Interviewer: The target is Barrier-to-autointegration factor 1 from Rhabditida: MTSTSVKHREFVSEPMGEKEVTAVAGIGPTYGEKLSKAGFDKAYVLFGQFLLLKKEKELFVDWLKEVAGVSSNHALSAYNCLNEWSEQYI

The starting design is a nanobody: EVQLLESGGGEVQPGGSLRLSCAASGFTDPILASSWYRQAPGKQREWVSVILLKGGIFYAESVKGRFTISRDNAKNTLYLQMSSLRAEDTAVYYCAKFVLLPSGKHDNYWGQGTLVTVKP

Co-folded model of the target and the binder:
């Protein structure tokens, strides 16, 4: 058993492709809809924002709270997911 | 003495095309991603497109099918071919290079921007 979710492991196991934002760990249907309405409907769009925020944990978590009301635990899950993906594929 | 120098902006009619260039020099740190961002008056800077070091290419939904990002490594130049331009594409366009610093942290280097105006 790992400290990461199945969703996390599935996301980081392959190139991002055209996956919806809800494929990112921590981003469920409710948060995904809010992000999509703000223009972040695909995982790669969210990744673009992640890079803009310099891969900084605090900046990205705070931004997710501000733009879509994402809870701290879910925002941290999304950060860790994108961060691990970036270390493998960037 | 890192420099990013955007060029190619200008005024164009709707449906027109422009090619933006971003010449890079002075980089001593690894460049992990090369991106275009844009900022319209009164709005936040928004991501447009990226090329990752390993070759992944992505586009914002609003520009997909109309814009093409590319690079010429021999000239250290990043390009954005824009076609089917619309009024909402009016913005200052910025080139960004995402780098890995010696500290192990990351940062973005930015150009000064080039203005694209799509006339009504």
């Amino acid at each position: 058993m790992t400290s990461t979710s199945v969703k996390h492991r599935e996301f980081v196991s392959e190139p991002m492709g055209e996956k919806e934002v809800t494929a990112v760990a921590g981003i469920g249907p409710t948060y995904g809809e809010k992000l999509s309405k703000a223009g972040f409907d695909k995982a790669y769009v969210l990744f673009g924002q992640f890079l803009l925020l310099k891969k900084e944990k605090e900046l990205f978590v705070d931004w997710l709270k501000e733009v879509a009301g994402v809870s701290s635990n879910h925002a941290l899950s999304a950060y860790n997911c994108l961060n691990e993906w970036s270390e493998q594929y960037i | 003495e890192v420099q990013l120098l955007e060029s190619g902006g200008g005024e164009v009619q709707p449906g027109g095309s422009l090619r933006l260039s971003c010449a890079a020099s002075g980089f001593t740190d690894p460049i992990l991603a090369s991106s275009w961002y844009r900022q319209a008056p009164g709005k936040q800077r928004e991501w447009v497109s990226v090329i990752l070091l390993k070759g992944g290419i992505f586009y914002a939904e609003s520009v997909k099918g109309r814009f093409t990002i590319s690079r010429d490594n021999a000239k250290n130049t990043l390009y954005l071919q824009m076609s089917s331009l619309r009024a909402e594409d009016t913005a200052v366009y910025y080139c960004a290079k995402f780098v890995l610093l010696p500290s192990g942290k990351h940062d973005n280097y930015w150009g000064q921007g080039t203005l694209v105006t799509v006339k009504p």

How does it sit?

Designer: Numbering sequentially along each chain, its CDR2 loop meets the target's terminal I90 and the surface around M16, Y44 and W85. CDR3 lies against target L51, K54 and K55, and framework residues add contacts. All structures and effects here come from computational prediction, not measurement.

Interviewer: What does K54G in the binder's CDR2 do?

Designer: Predicted affinity decreases sharply. The lysine rests against target Y89 and I90 and hydrogen bonds to the backbone of Q88, while its own backbone pairs with that of I90. With glycine there is no reliable pose, perhaps because the side chain is gone and the loop is looser.

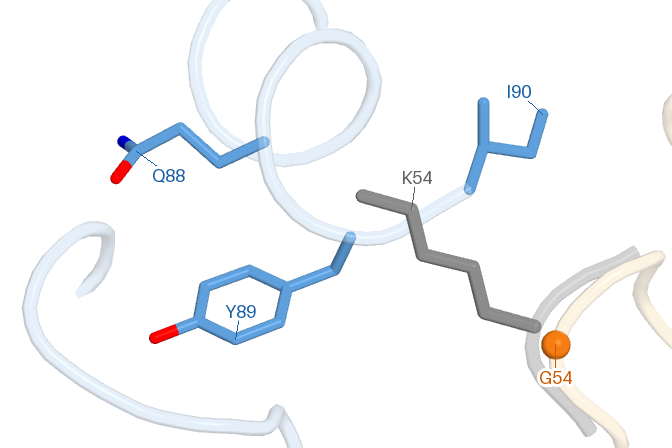
Binder K54G overlaid on the earlier pose near target Q88, Y89 and I90, with the old residue gray, the new orange and the target's blue. These views use one predicted model apiece and draw its polar contacts as dashes; the text follows the consensus of the predictions, so the two can differ.

Interviewer: And F58M, in the same loop?

Designer: It is predicted to impair binding severely. The phenylalanine lies against target M16 and Y44. Flexible methionine may be a poor substitute for a flat ring, though the resulting complex is too uncertain to tell.

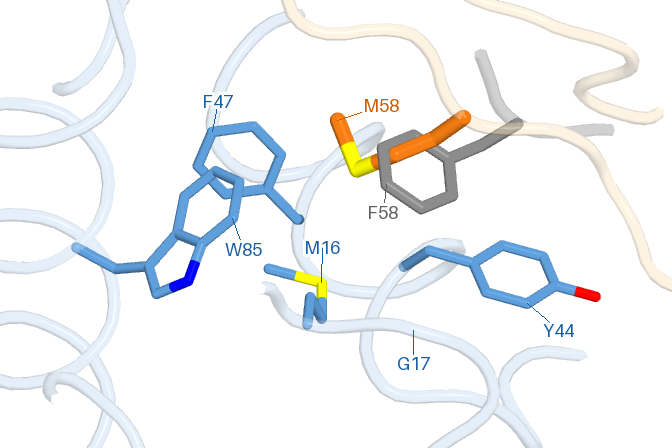
Binder F58M beside target M16, Y44, F47 and W85.

Interviewer: What about G56I, also in CDR2?

Designer: Predicted affinity increases greatly, and this design becomes the current lead. Glycine makes no lasting contact, whereas isoleucine reaches target W85. Covering that aromatic ring with a hydrophobic side chain probably explains the gain.

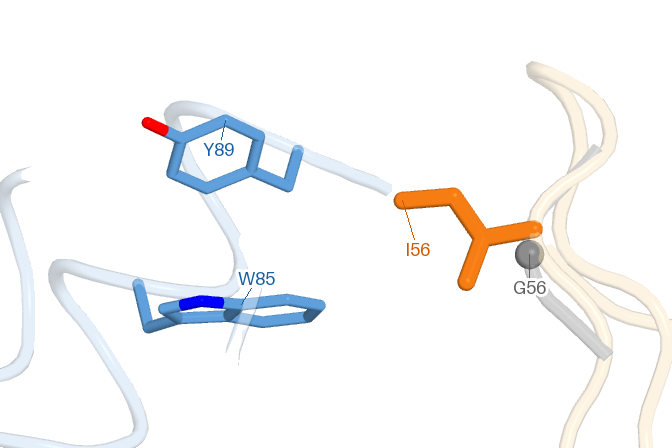
Binder G56I beside target W85 and Y89.

Interviewer: With I56 kept, how does L101Y in CDR3 fare?

Designer: There is a large decrease in predicted affinity. The leucine has no consistent target partner, yet with tyrosine the binder cannot be placed reliably. The contacts don't explain this.

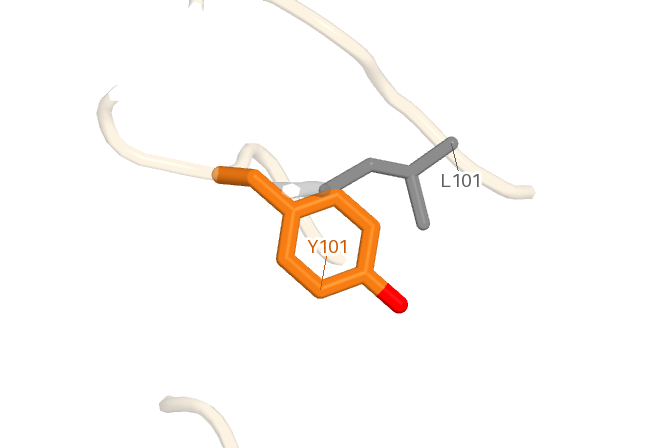
Binder L101Y overlaid on the earlier pose, with no target residue near enough to draw.

Interviewer: What happens with L52I in the binder's CDR2?

Designer: Predicted affinity decreases steeply. Leucine nestles among target F47, W85 and I90, and the isoleucine design has no dependable pose. Both residues are hydrophobic and equal in size, so the position of the branch seems to matter.

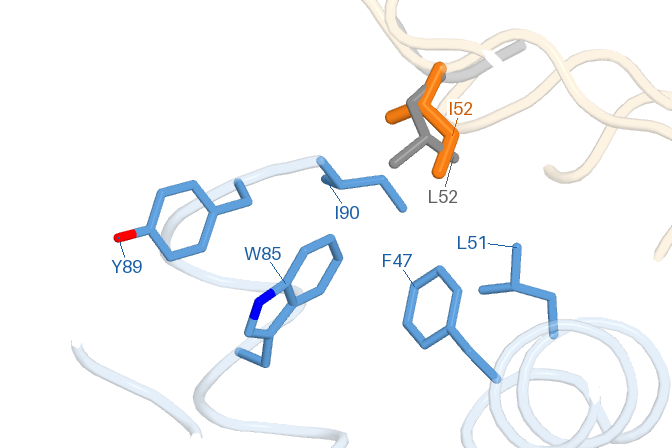
Binder L52I overlaid on the earlier pose near target F47, W85 and I90.

Interviewer: And F98Y in CDR3?

Designer: This replacement is predicted to impair binding greatly. The phenylalanine touches target L51, K54, K55 and I90. Tyrosine adds only a hydroxyl, but the pose becomes uncertain, suggesting that the site accommodates a polar group poorly.

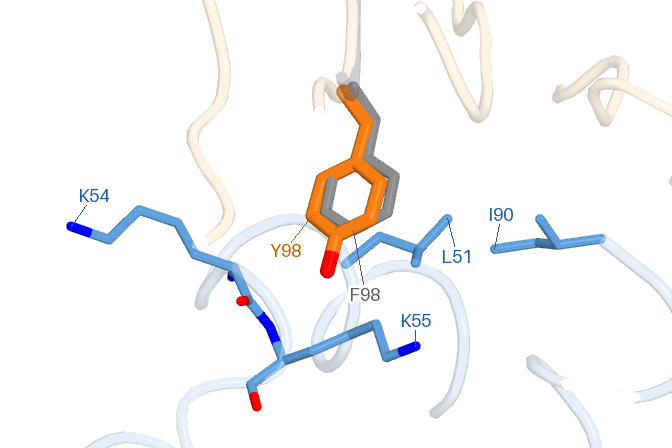
Binder F98Y among target L51, K54, K55 and I90.

Interviewer: What about H106Y, further along CDR3?

Designer: Predicted affinity decreases. Histidine lies against target K54 and K55. Tyrosine keeps those contacts and adds hydrogen bonds to target K55 and E87, so the contacts alone don't account for the loss. In general, a new hydrogen bond need not repay the cost of taking polar groups out of water.

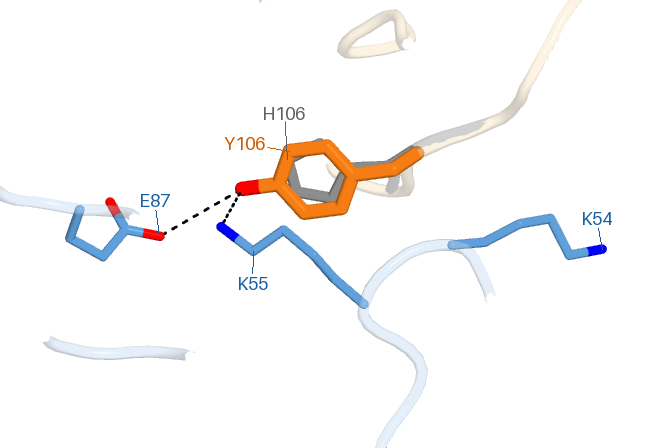
Binder H106Y beside target K54, K55 and E87.

Interviewer: Back in CDR2, what does K54W do?

Designer: It is predicted to impair binding heavily. In the current lead, the lysine still bonds to the backbone of target Q88 and leans on I90. Tryptophan yields no trustworthy pose, so bulk apparently cannot stand in for a slender chain with a charged tip.

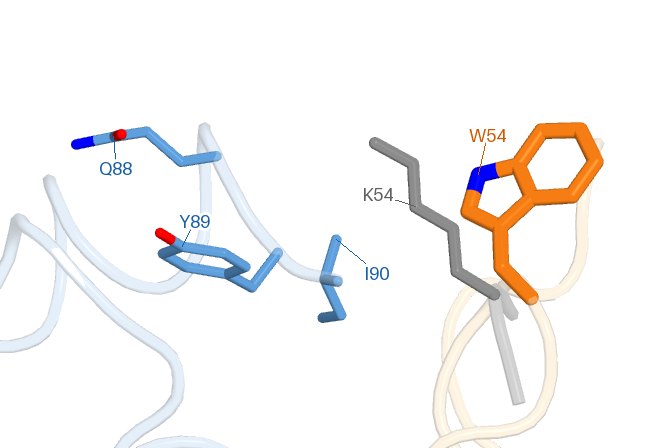
Binder K54W overlaid on the earlier pose near target Q88, Y89 and I90.

Interviewer: And K54Q?

Designer: Predicted affinity again decreases sharply, with no settled pose. Glutamine can donate hydrogen bonds, but it is shorter than lysine and neutral. Taken with glycine and tryptophan, this suggests that lysine's reach and positive charge suit the backbone oxygens at the target's C-terminus.

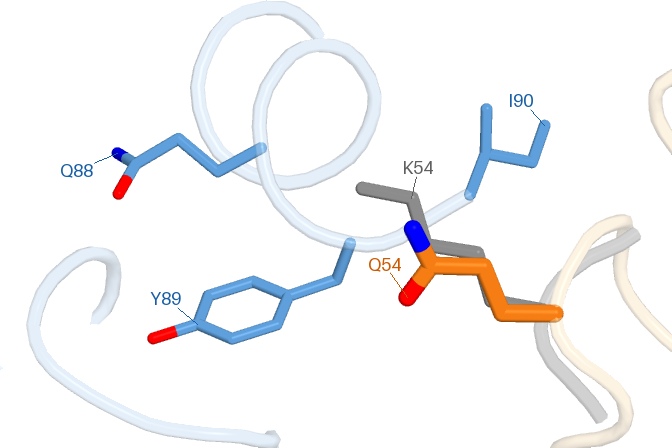
Binder K54Q overlaid on the earlier pose near target Q88, Y89 and I90.

Interviewer: How does the binder respond to L52D?

Designer: Its predicted affinity decreases greatly, and its placement becomes unreliable. Aspartate would put a charge where leucine meets target F47, W85 and I90, which is probably costly in such nonpolar surroundings.

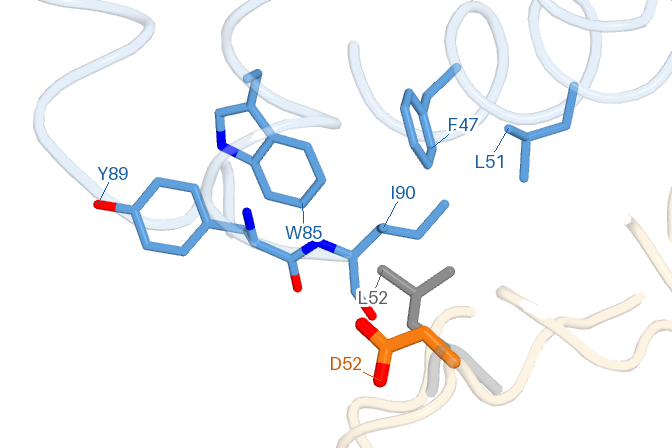
Binder L52D overlaid on the earlier pose near target F47, W85 and I90.

Interviewer: What about F58I?

Designer: That is predicted to impair binding substantially. In the current lead, the ring touches target W85 as well as M16 and Y44. Isoleucine, like methionine, gives no convincing complex, so hydrophobicity alone appears insufficient.

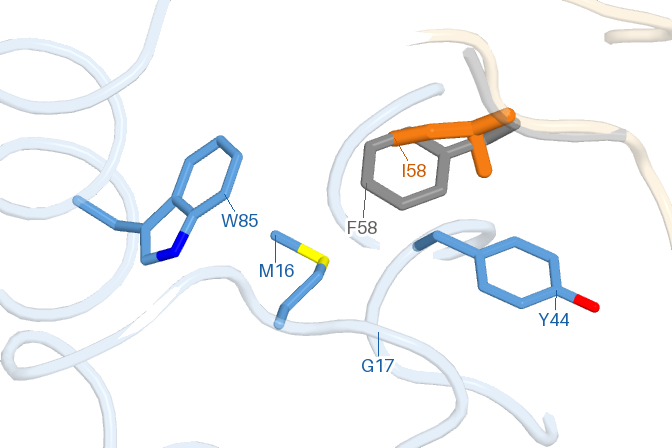
Binder F58I overlaid on the earlier pose near target M16, Y44 and W85.

Interviewer: And F98D?

Designer: Predicted affinity decreases by a wide margin, leaving the pose undefined. Target K54 and K55 are close, but the phenylalanine probably uses their hydrocarbon stems, along with L51 and I90. A short, charged aspartate would offer little to that surface.

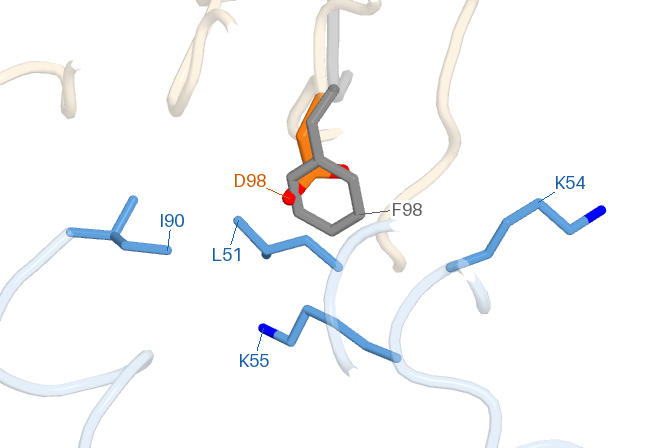
Binder F98D among target L51, K54, K55 and I90.

Interviewer: What does L52Y do in CDR2?

Designer: It is predicted to impair binding severely, and no clear pose emerges. Tyrosine may be too large for the space between target F47, W85 and I90. All three replacements here point to a need for leucine's shape and nonpolar character.

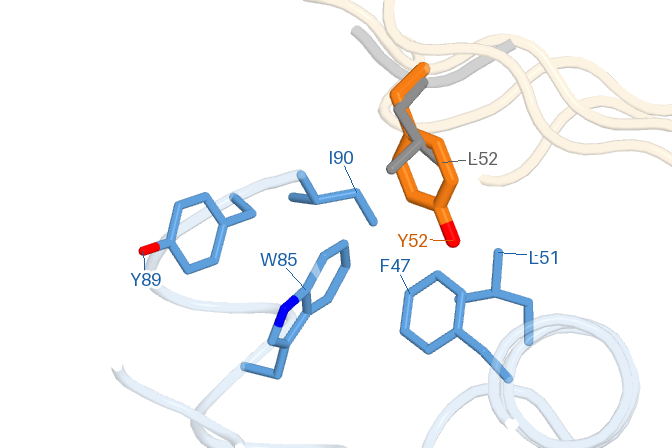
Binder L52Y overlaid on the earlier pose near target F47, W85 and I90.

Interviewer: How about F58Y?

Designer: Predicted affinity decreases greatly. The binder adopts a different pose, in which tyrosine touches target R9 and V12 and hydrogen bonds to E84. The original site at target M16, Y44 and W85 may have no room for the hydroxyl.

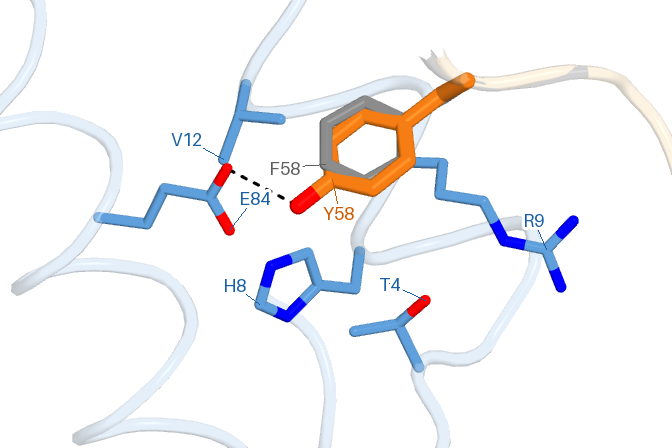
Binder F58Y near target R9, V12 and E84, with the earlier binder overlaid on the variant's pose.

Interviewer: And D107E in CDR3?

Designer: It is predicted to improve binding, making this design the current lead. Aspartate only grazes target K54, while glutamate forms a salt bridge with it. The extra methylene likely brings the same charge within reach.

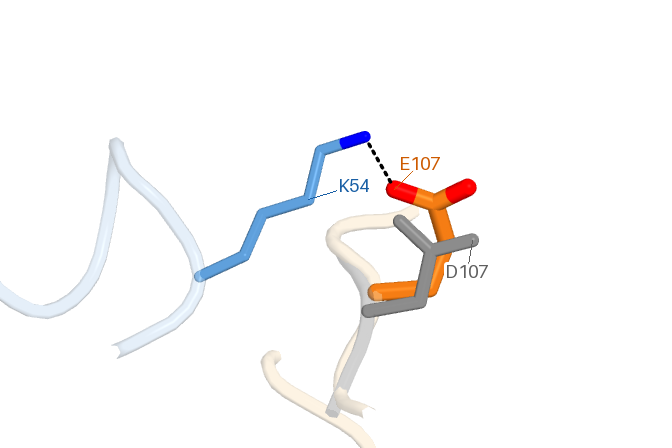
Binder D107E beside target K54.

Interviewer: With I56 and E107 in place, what does L100E in CDR3 do?

Designer: Predicted affinity increases, and the replacement is kept. Neither residue contacts the target consistently, so the interface offers no direct explanation.

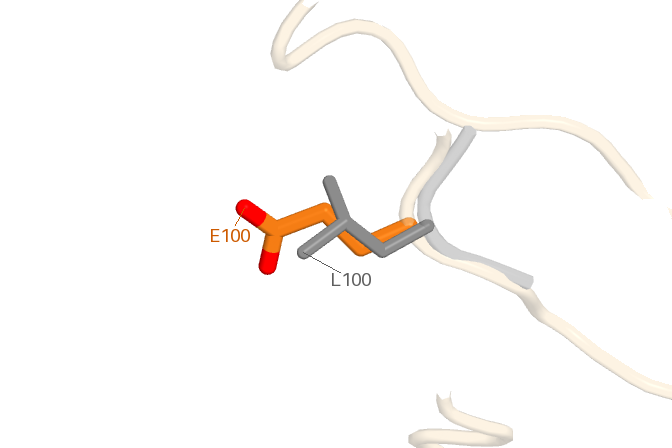
Binder L100E, with no target residue near enough to draw.

Interviewer: Which design ranks highest overall?

Designer: The one carrying G56I, D107E and L100E. Its predicted affinity is far above that of the start, and its interface is modelled with confidence. Its sequence is: EVQLLESGGGEVQPGGSLRLSCAASGFTDPILASSWYRQAPGKQREWVSVILLKGIIFYAESVKGRFTISRDNAKNTLYLQMSSLRAEDTAVYYCAKFVELPSGKHENYWGQGTLVTVKP

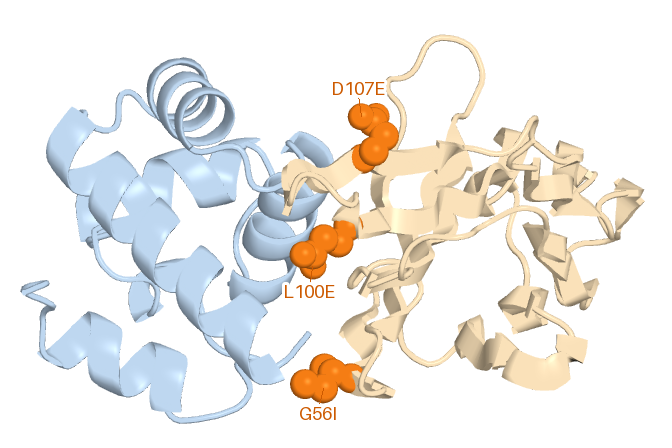
The whole complex, with the target pale blue, the binder pale orange and binder I56, E100 and E107 as orange spheres.

Interviewer: What does this target want from a binder?

Designer: The predictions favor closely fitted nonpolar side chains. On the binder, that means leucine at 52 against target F47, W85 and I90, phenylalanine at 58 against target M16, Y44 and W85, and phenylalanine at 98 against target L51, K54, K55 and I90. Isoleucine at 56 extends this surface, touching target P15, W85 and Y89 in the best design.

Around that core, they favor lysine at binder 54, bonded to the backbone of the target's tail, and glutamate at binder 107 to reach target K54. They also prefer glutamate at binder 100, leucine at 101 and histidine at 106, for reasons the contacts leave open. They argue against exchanging that lysine, putting charge into the core, or reshaping the core side chains at 52, 58 and 98, where even a shifted branch or an added hydroxyl carries a large predicted cost.